# Substitutions in a minibinder against a DUF4411 family protein

The target is a DUF4411 family protein from Bacteroidota, possibly a single domain of it.

Target sequence: MIVVIDTSSLLSLVRYYLPFDKKTILFEAIKSKIANGEILVIDKIIEECNYTSKGIVVTTLTFLADKTFNKTNKLPLNTEFLLPPAPAKFLRLVDNQFVIGVQKNRLTEIQYDSVKNDFMNSADVKLILTSLTLQRDNPDKEILLVTEETEFSNDNKVFKKIPAMCSLLGIKTINIQQLIKKLDGINFEIN

Starting minibinder: MSKKEKKKRKKRKERNEERFDRAFRTTAEIALDRAQRNGSLTKDEVLDLIDGYRKAMKKLRKRQ

All structures and binding effects described here are predicted by computation, not measured in experiments.

## D44N

With D44N in the binder's second helix, computed binding goes up. Asn44 rests against target Lys181 just as Asp44 does, and binder Glu29 gains a salt bridge to target Lys22. The local contacts do not explain the benefit of removing this charge. The mutant becomes the running best.

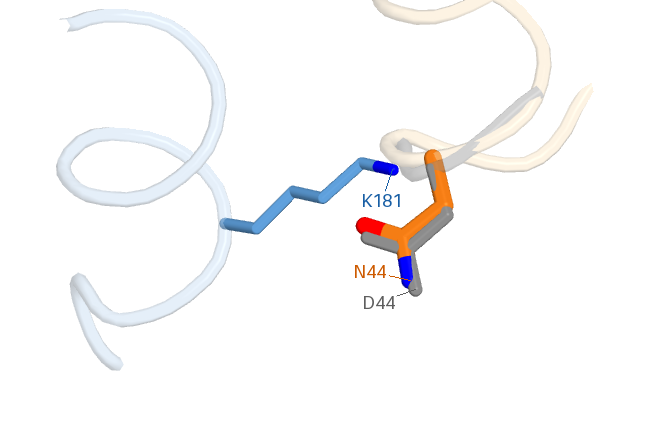
D44N beside target Lys181, with the old side chain in gray, the new one in orange and target residues in blue. Dashes in these pictures mark polar contacts in a single prediction; the text goes by what most predictions agree on, which may be fewer bonds.

## K43L, N44D, D51E

The second-helix mutant K43L/N44D/D51E ranks far lower. Binder Lys43 hydrogen-bonds to the backbone of target Ile180, Lys181 and Leu183. Leucine has no side-chain donor and lies against target Phe188 instead, a plausible source of the drop. Binder Asp44 only grazes target Lys181, and a new hydrogen bond from binder Glu51 to target Tyr17 does not rescue the combination.

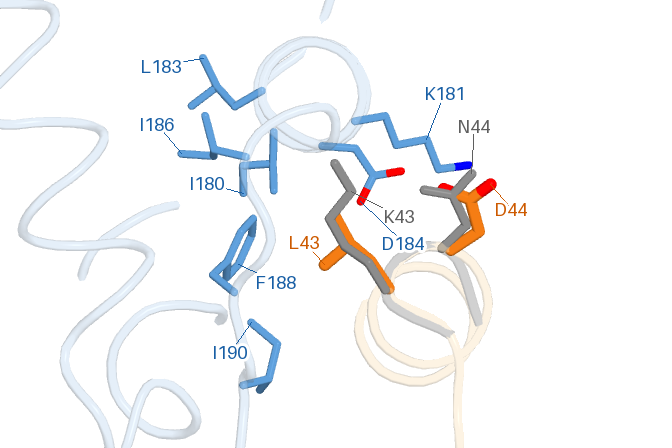
K43L and N44D with target Ile180, Lys181, Leu183 and Phe188.

## D21T, R25N, Q36G

Computed binding goes down with D21T, R25N and Q36G, all in the first helix. Binder Thr21 still touches target Arg15 but cannot keep the aspartate's salt bridge. The shorter binder Asn25 retains target Pro19 and loses target Phe20. Position 36 has no stable contact either way, though glycine may loosen the helix. Any of these could contribute.

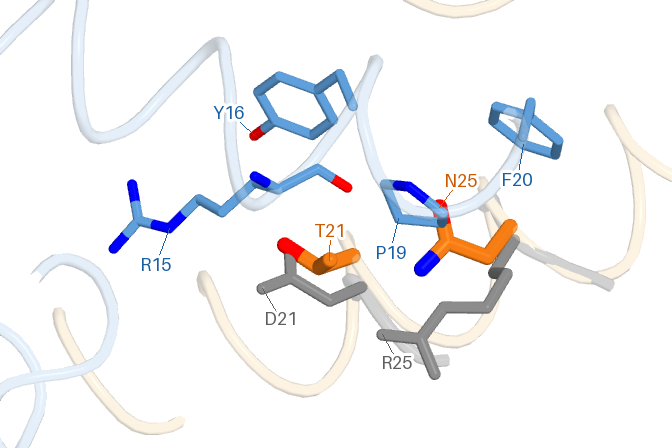
R25N and D21T near target Arg15, Tyr16, Pro19 and Phe20.

## R25H, T27L, D33R

R25H, T27L and D33R together rank below the running best. Binder His25 hydrogen-bonds to the backbone of target Arg15 but gives up target Phe20. Binder Arg33 reaches target Ile190, while position 27 stays off the interface. Farther back along the helix, binder Lys10 and Glu17 lose hydrogen bonds to target Tyr51 and Ser53, which may outweigh the gains.

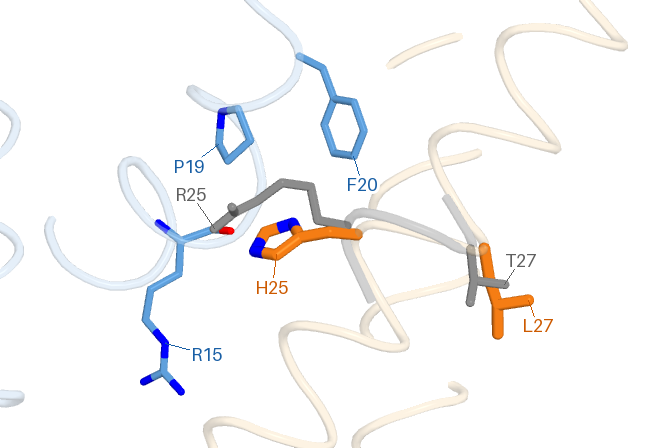
R25H and T27L with target Arg15, Pro19 and Phe20.

## E17A, Q36F, K43E

Combining E17A, Q36F and K43E sends computed binding sharply down, and the binder can no longer be placed reliably. Alanine cannot keep binder Glu17's hydrogen bond to target Ser53, and binder Gln36 has no steady contact to lose. Glutamate at 43 puts a negative charge where lysine donates to the target's backbone carbonyls, probably a poor match.

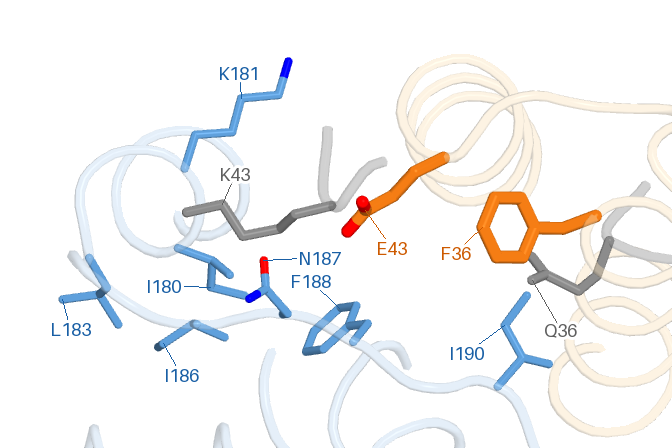
K43E and Q36F laid onto the earlier design's pose, near target Ile180, Lys181, Leu183 and Ile190.

## R25H, L32V, I50E

The R25H/L32V/I50E mutant falls far down the ranking, with no dependable binding mode. In the running best, binder Arg25, Leu32 and Ile50 all touch target Phe20, with Leu32 also covering target Ile190 and Ile50 target Tyr17. Shortening one hydrophobic side chain and charging another likely spoils the fit to this nonpolar patch.

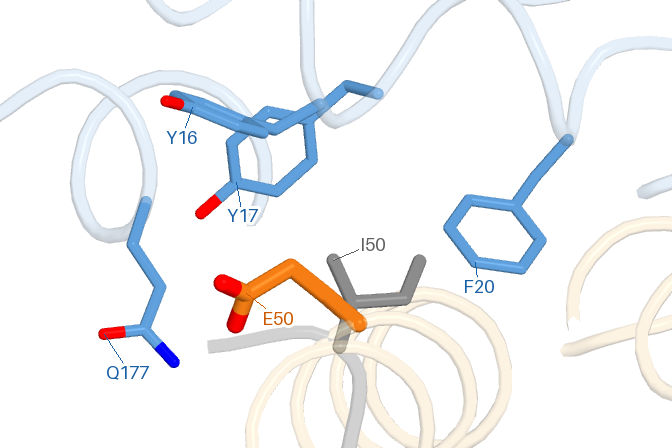
I50E among target Tyr16, Tyr17, Phe20 and Gln177.

## L32W, K43D, L47Q

L32W, K43D and L47Q lower computed binding greatly and leave the complex uncertain. Binder Leu47 normally nestles among target Tyr17, Ile180, Lys181 and Phe188, a largely nonpolar setting for a glutamine. Aspartate cannot supply binder Lys43's hydrogen bonds, and tryptophan may crowd the space that binder Leu32 fills. This mutant cannot separate the three effects.

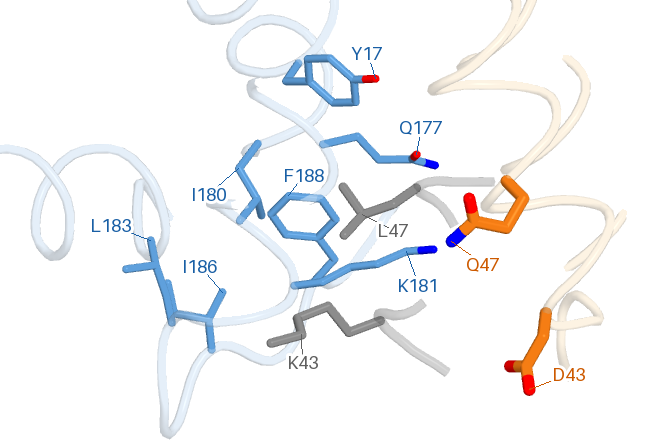
L47Q and K43D laid onto the earlier design's pose, with target Tyr17, Ile180, Lys181 and Phe188.

## F20A, D21R, D51A

The mutant carrying F20A, D21R and D51A ranks much lower, and its position on the target is unresolved. The alanines remove the side chains that binder Phe20 sets against target Tyr16 and binder Asp51 against target Gln177. At binder position 21, arginine would face target Arg15, presumably turning attraction into repulsion.

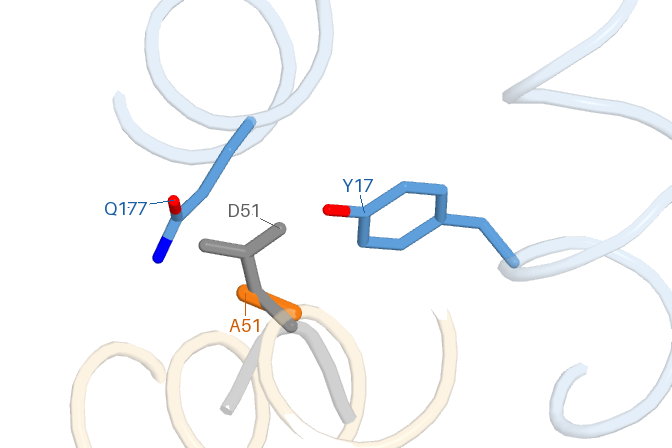
D51A beside target Tyr17 and Gln177.

## E17Q, D21T, E29A

E17Q, D21T and E29A remove three first-helix carboxylates, and computed binding goes up. Binder Gln17 hydrogen-bonds to target Tyr16 in place of Ser53. Binder Thr21 and Ala29 give up salt bridges to target Arg15 and Lys22, and binder Glu18 loses its bridge to target Lys54.

Meanwhile, binder Arg25 gains hydrogen bonds to the backbone of target Val14 and Arg15, which may more than compensate. D21T also appears in an earlier, lower-ranking mutant that lacks Arg25, so its own effect is unknown. All three substitutions join the running best.

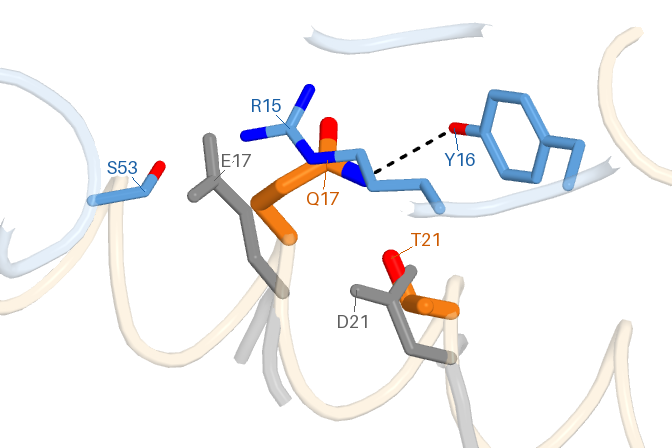
E17Q and D21T with target Arg15, Tyr16 and Ser53.

## F20Y, F24N, N44Q

A steep fall in rank follows F20Y, F24N and N44Q, and no trustworthy complex emerges. Binder Phe20 and Phe24 both lean on target Tyr16, and Phe24 also meets target Phe20. Losing the ring at 24 is a likely cost, although the added hydroxyl at 20 and the longer amide beside target Lys181 may also matter.

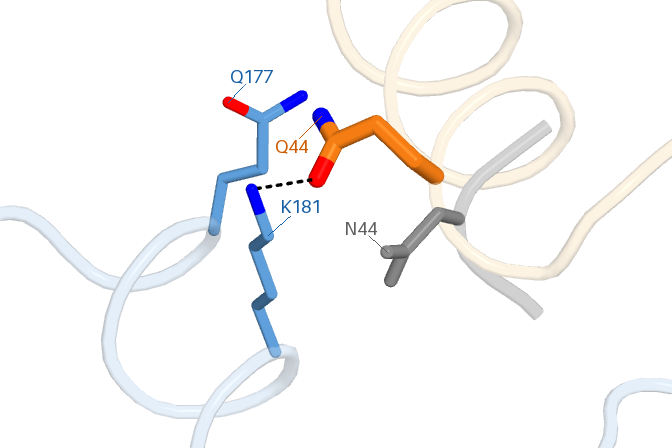
N44Q near target Gln177 and Lys181.

## R25D, A29W, D51Y

With R25D, A29W and D51Y, computed binding drops a long way and the docking becomes doubtful. Aspartate cannot donate binder Arg25's hydrogen bonds to the target backbone. The other substitutions put large rings where binder Ala29 just brushes target Phe20 and binder Asp51 meets target Gln177, so crowding is also possible.

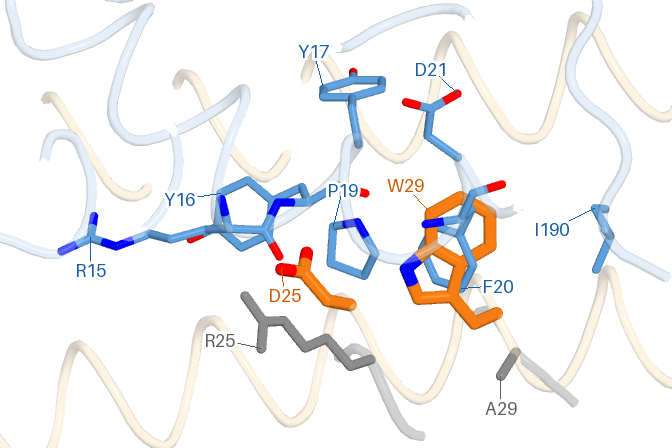
R25D and A29W laid onto the earlier design's pose, near target Arg15, Pro19 and Phe20.

## L32M, L41V, I50E

L32M/L41V/I50E ranks well below the running best, without a credible placement. Methionine keeps binder position 32 hydrophobic, and binder Leu41, in the loop, has only marginal contact with target Ile190. I50E is the most drastic change, putting a carboxylate against target Tyr16, Tyr17 and Phe20. Both mutants containing it fare badly, though neither isolates it.

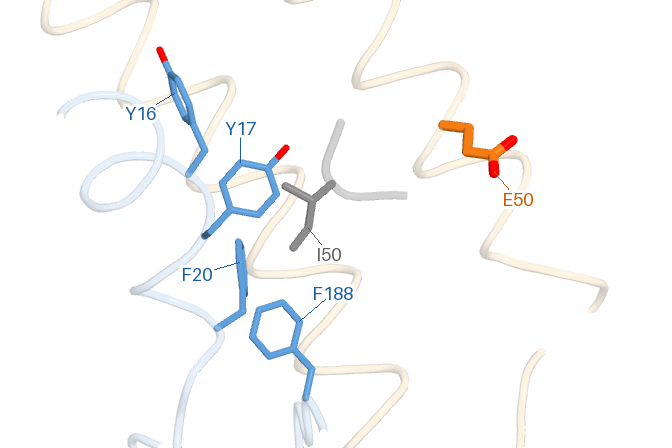
I50E laid onto the earlier design's pose, with target Tyr16, Tyr17, Phe20 and Phe188.

## Q17L, R25N, D51F

Computed binding is far weaker for Q17L, R25N and D51F, and the arrangement of the chains is unclear. Leucine cannot make binder Gln17's hydrogen bond to target Tyr16. Asparagine is probably too short to match binder Arg25's reach to the target backbone, and phenylalanine at 51 brings a nonpolar ring to the polar target Gln177.

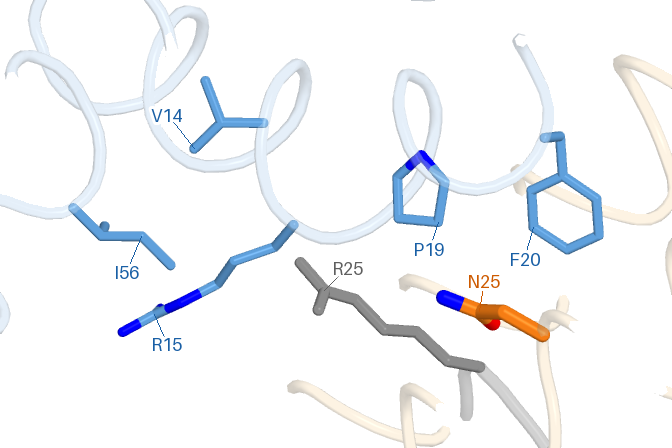
R25N near target Val14, Arg15, Pro19 and Phe20.

## E14Q, F24Y, A29L

The first-helix substitutions E14Q, F24Y and A29L rank far lower, yielding no convincing complex. Binder Glu14 and Ala29 only skim target Ser53 and Phe20, respectively. A hydroxyl on binder Phe24 or extra bulk at 29 might disturb the fit around target Tyr16 and Phe20, but the old contacts do not clearly explain so large a loss.

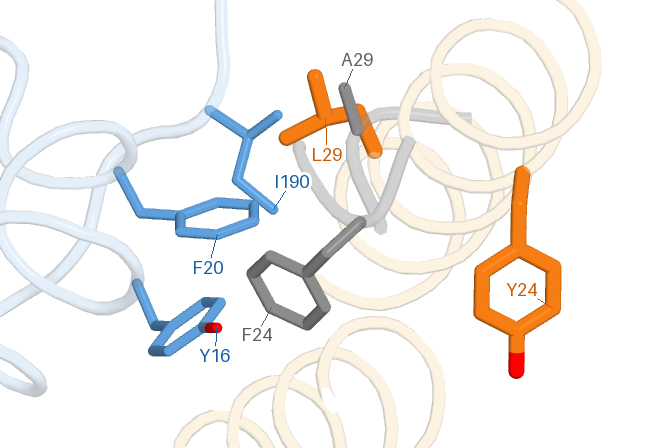
A29L and F24Y with target Tyr16, Phe20 and Ile190.

## K10E, D33R, R54L

K10E, D33R and R54L lift the design in the ranking. Binder Leu54, in the second helix, keeps the arginine's contact with target Tyr16 and may suit that ring better. Binder Arg33 adds contacts with target Ile190 and Asn191, while binder Glu10 has no lasting partner.

Elsewhere, binder Thr21 gains contact with target Tyr16, binder Ile50 loses it, and binder Phe24 parts from target Phe20. D33R also occurs in an earlier mutant that ranks lower, so no single substitution can take the credit. All three are carried into the running best.

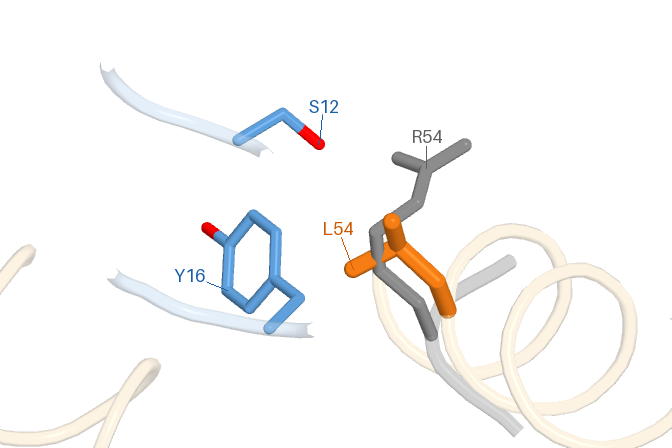
R54L beside target Ser12 and Tyr16.

## F20V, A28S, K43Q

Computed binding goes down heavily with F20V, A28S and K43Q. Binder Val20 no longer holds contact with target Tyr16, whereas binder Ser28 still meets target Phe20. Binder Gln43 lies against target Ile186 and Phe188 but loses the lysine's hydrogen bonds to the backbone of target Lys181 and Leu183. Weakening both helices' attachments at once probably explains the drop.

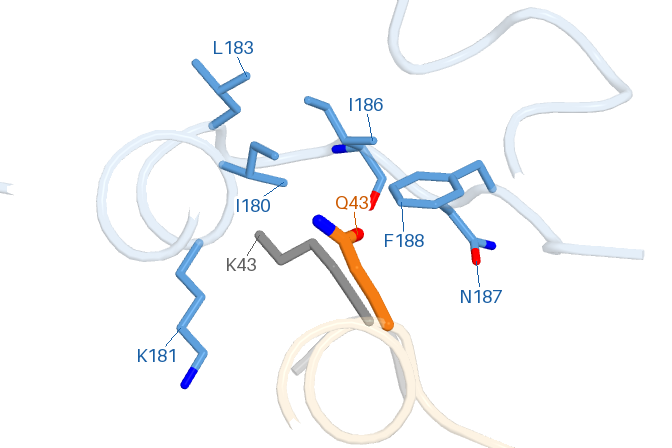
K43Q with target Lys181, Leu183, Ile186 and Phe188.

## L32Q, R33Y, V46A

The L32Q/R33Y/V46A mutant ranks much lower. Binder Gln32 keeps target Ile190 but loses target Phe20, and binder Tyr33 holds neither of the arginine's contacts. Binder Ala46 still touches target Phe188, with a smaller side chain. Thinner hydrophobic coverage seems to outweigh a regained hydrogen bond from binder Lys43 to the backbone of target Ile180.

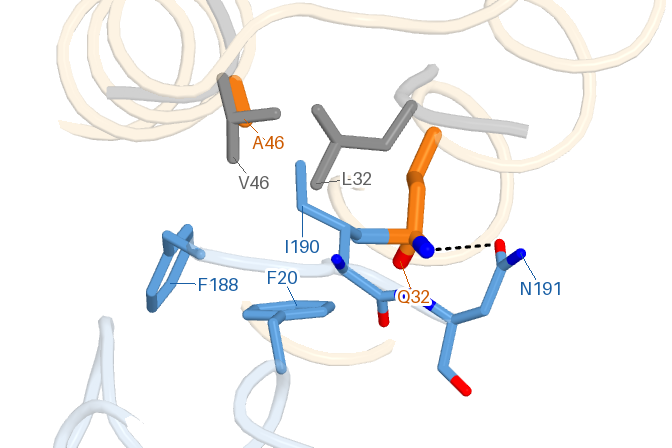
L32Q and V46A near target Phe20, Phe188, Ile190 and Asn191.

## L47Q

L47Q alone brings computed binding far down, and the binder has no reliable position. Binder Leu47 sits among target Tyr17, Ile180, Lys181 and Phe188, with a backbone hydrogen bond to target Gln177. Glutamine has the same backbone, so the likely penalty is burying a polar amide in a hydrophobic site. This could also account for the earlier triple mutant containing L47Q.

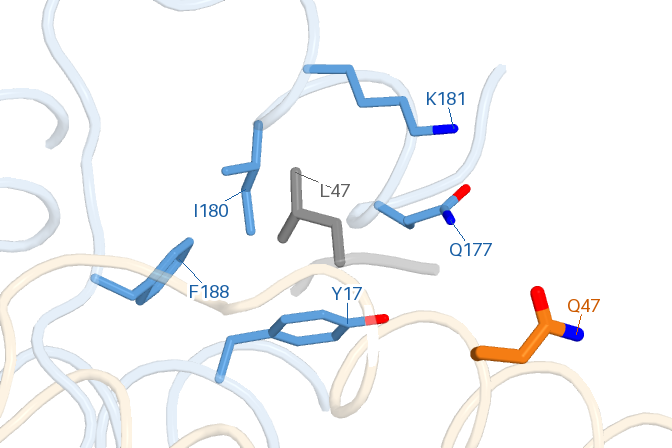
L47Q laid onto the earlier design's pose, among target Tyr17, Gln177, Ile180, Lys181 and Phe188.

## The final design

The best design overall carries K10E, E17Q, D21T, E29A, D33R, D44N and R54L. It ranks far higher than the start, and its interface is predicted with confidence.

Final sequence: MSKKEKKKREKRKERNQERFTRAFRTTAAIALRRAQRNGSLTKNEVLDLIDGYLKAMKKLRKRQ

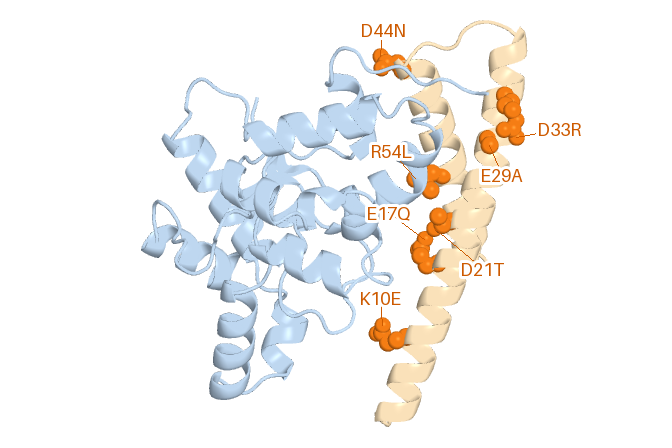
The whole final complex, with the target in pale blue, the binder in pale orange and side chains that differ from the start as orange spheres.

## What this target wants from a binder

The predictions favor a hydrophobic center spanning both binder helices. Leu47, against target Tyr17, Ile180 and Phe188, has the most direct support. Around it, binder Phe20, Phe24 and Leu54 cover target Tyr16, binder Ala28, Leu32 and Ile50 meet target Phe20, and binder Val46 touches target Phe188.

They also favor long, positively charged donors facing exposed target backbone: binder Arg25 at target Val14 and Arg15, and binder Lys43 at target Lys181 and Leu183. Every mutant replacing either ranks lower, though always alongside other substitutions.

At the edges, asparagine is preferred to aspartate at binder position 44. Binder Gln17, Thr21 and Ala29 are supported only as a group, as are Glu10, Arg33 and Leu54. Salt bridges to target Arg15, Lys22 and Lys54 appear dispensable, while the one from binder Asp48 to target Lys181 persists untested.

The predictions argue most clearly against a polar amide at binder position 47. With less certainty, they disfavor polar side chains at 24, 32 and 50, small ones at 20, bulky ones at 29 and 51, and negative charge at 25 or 43.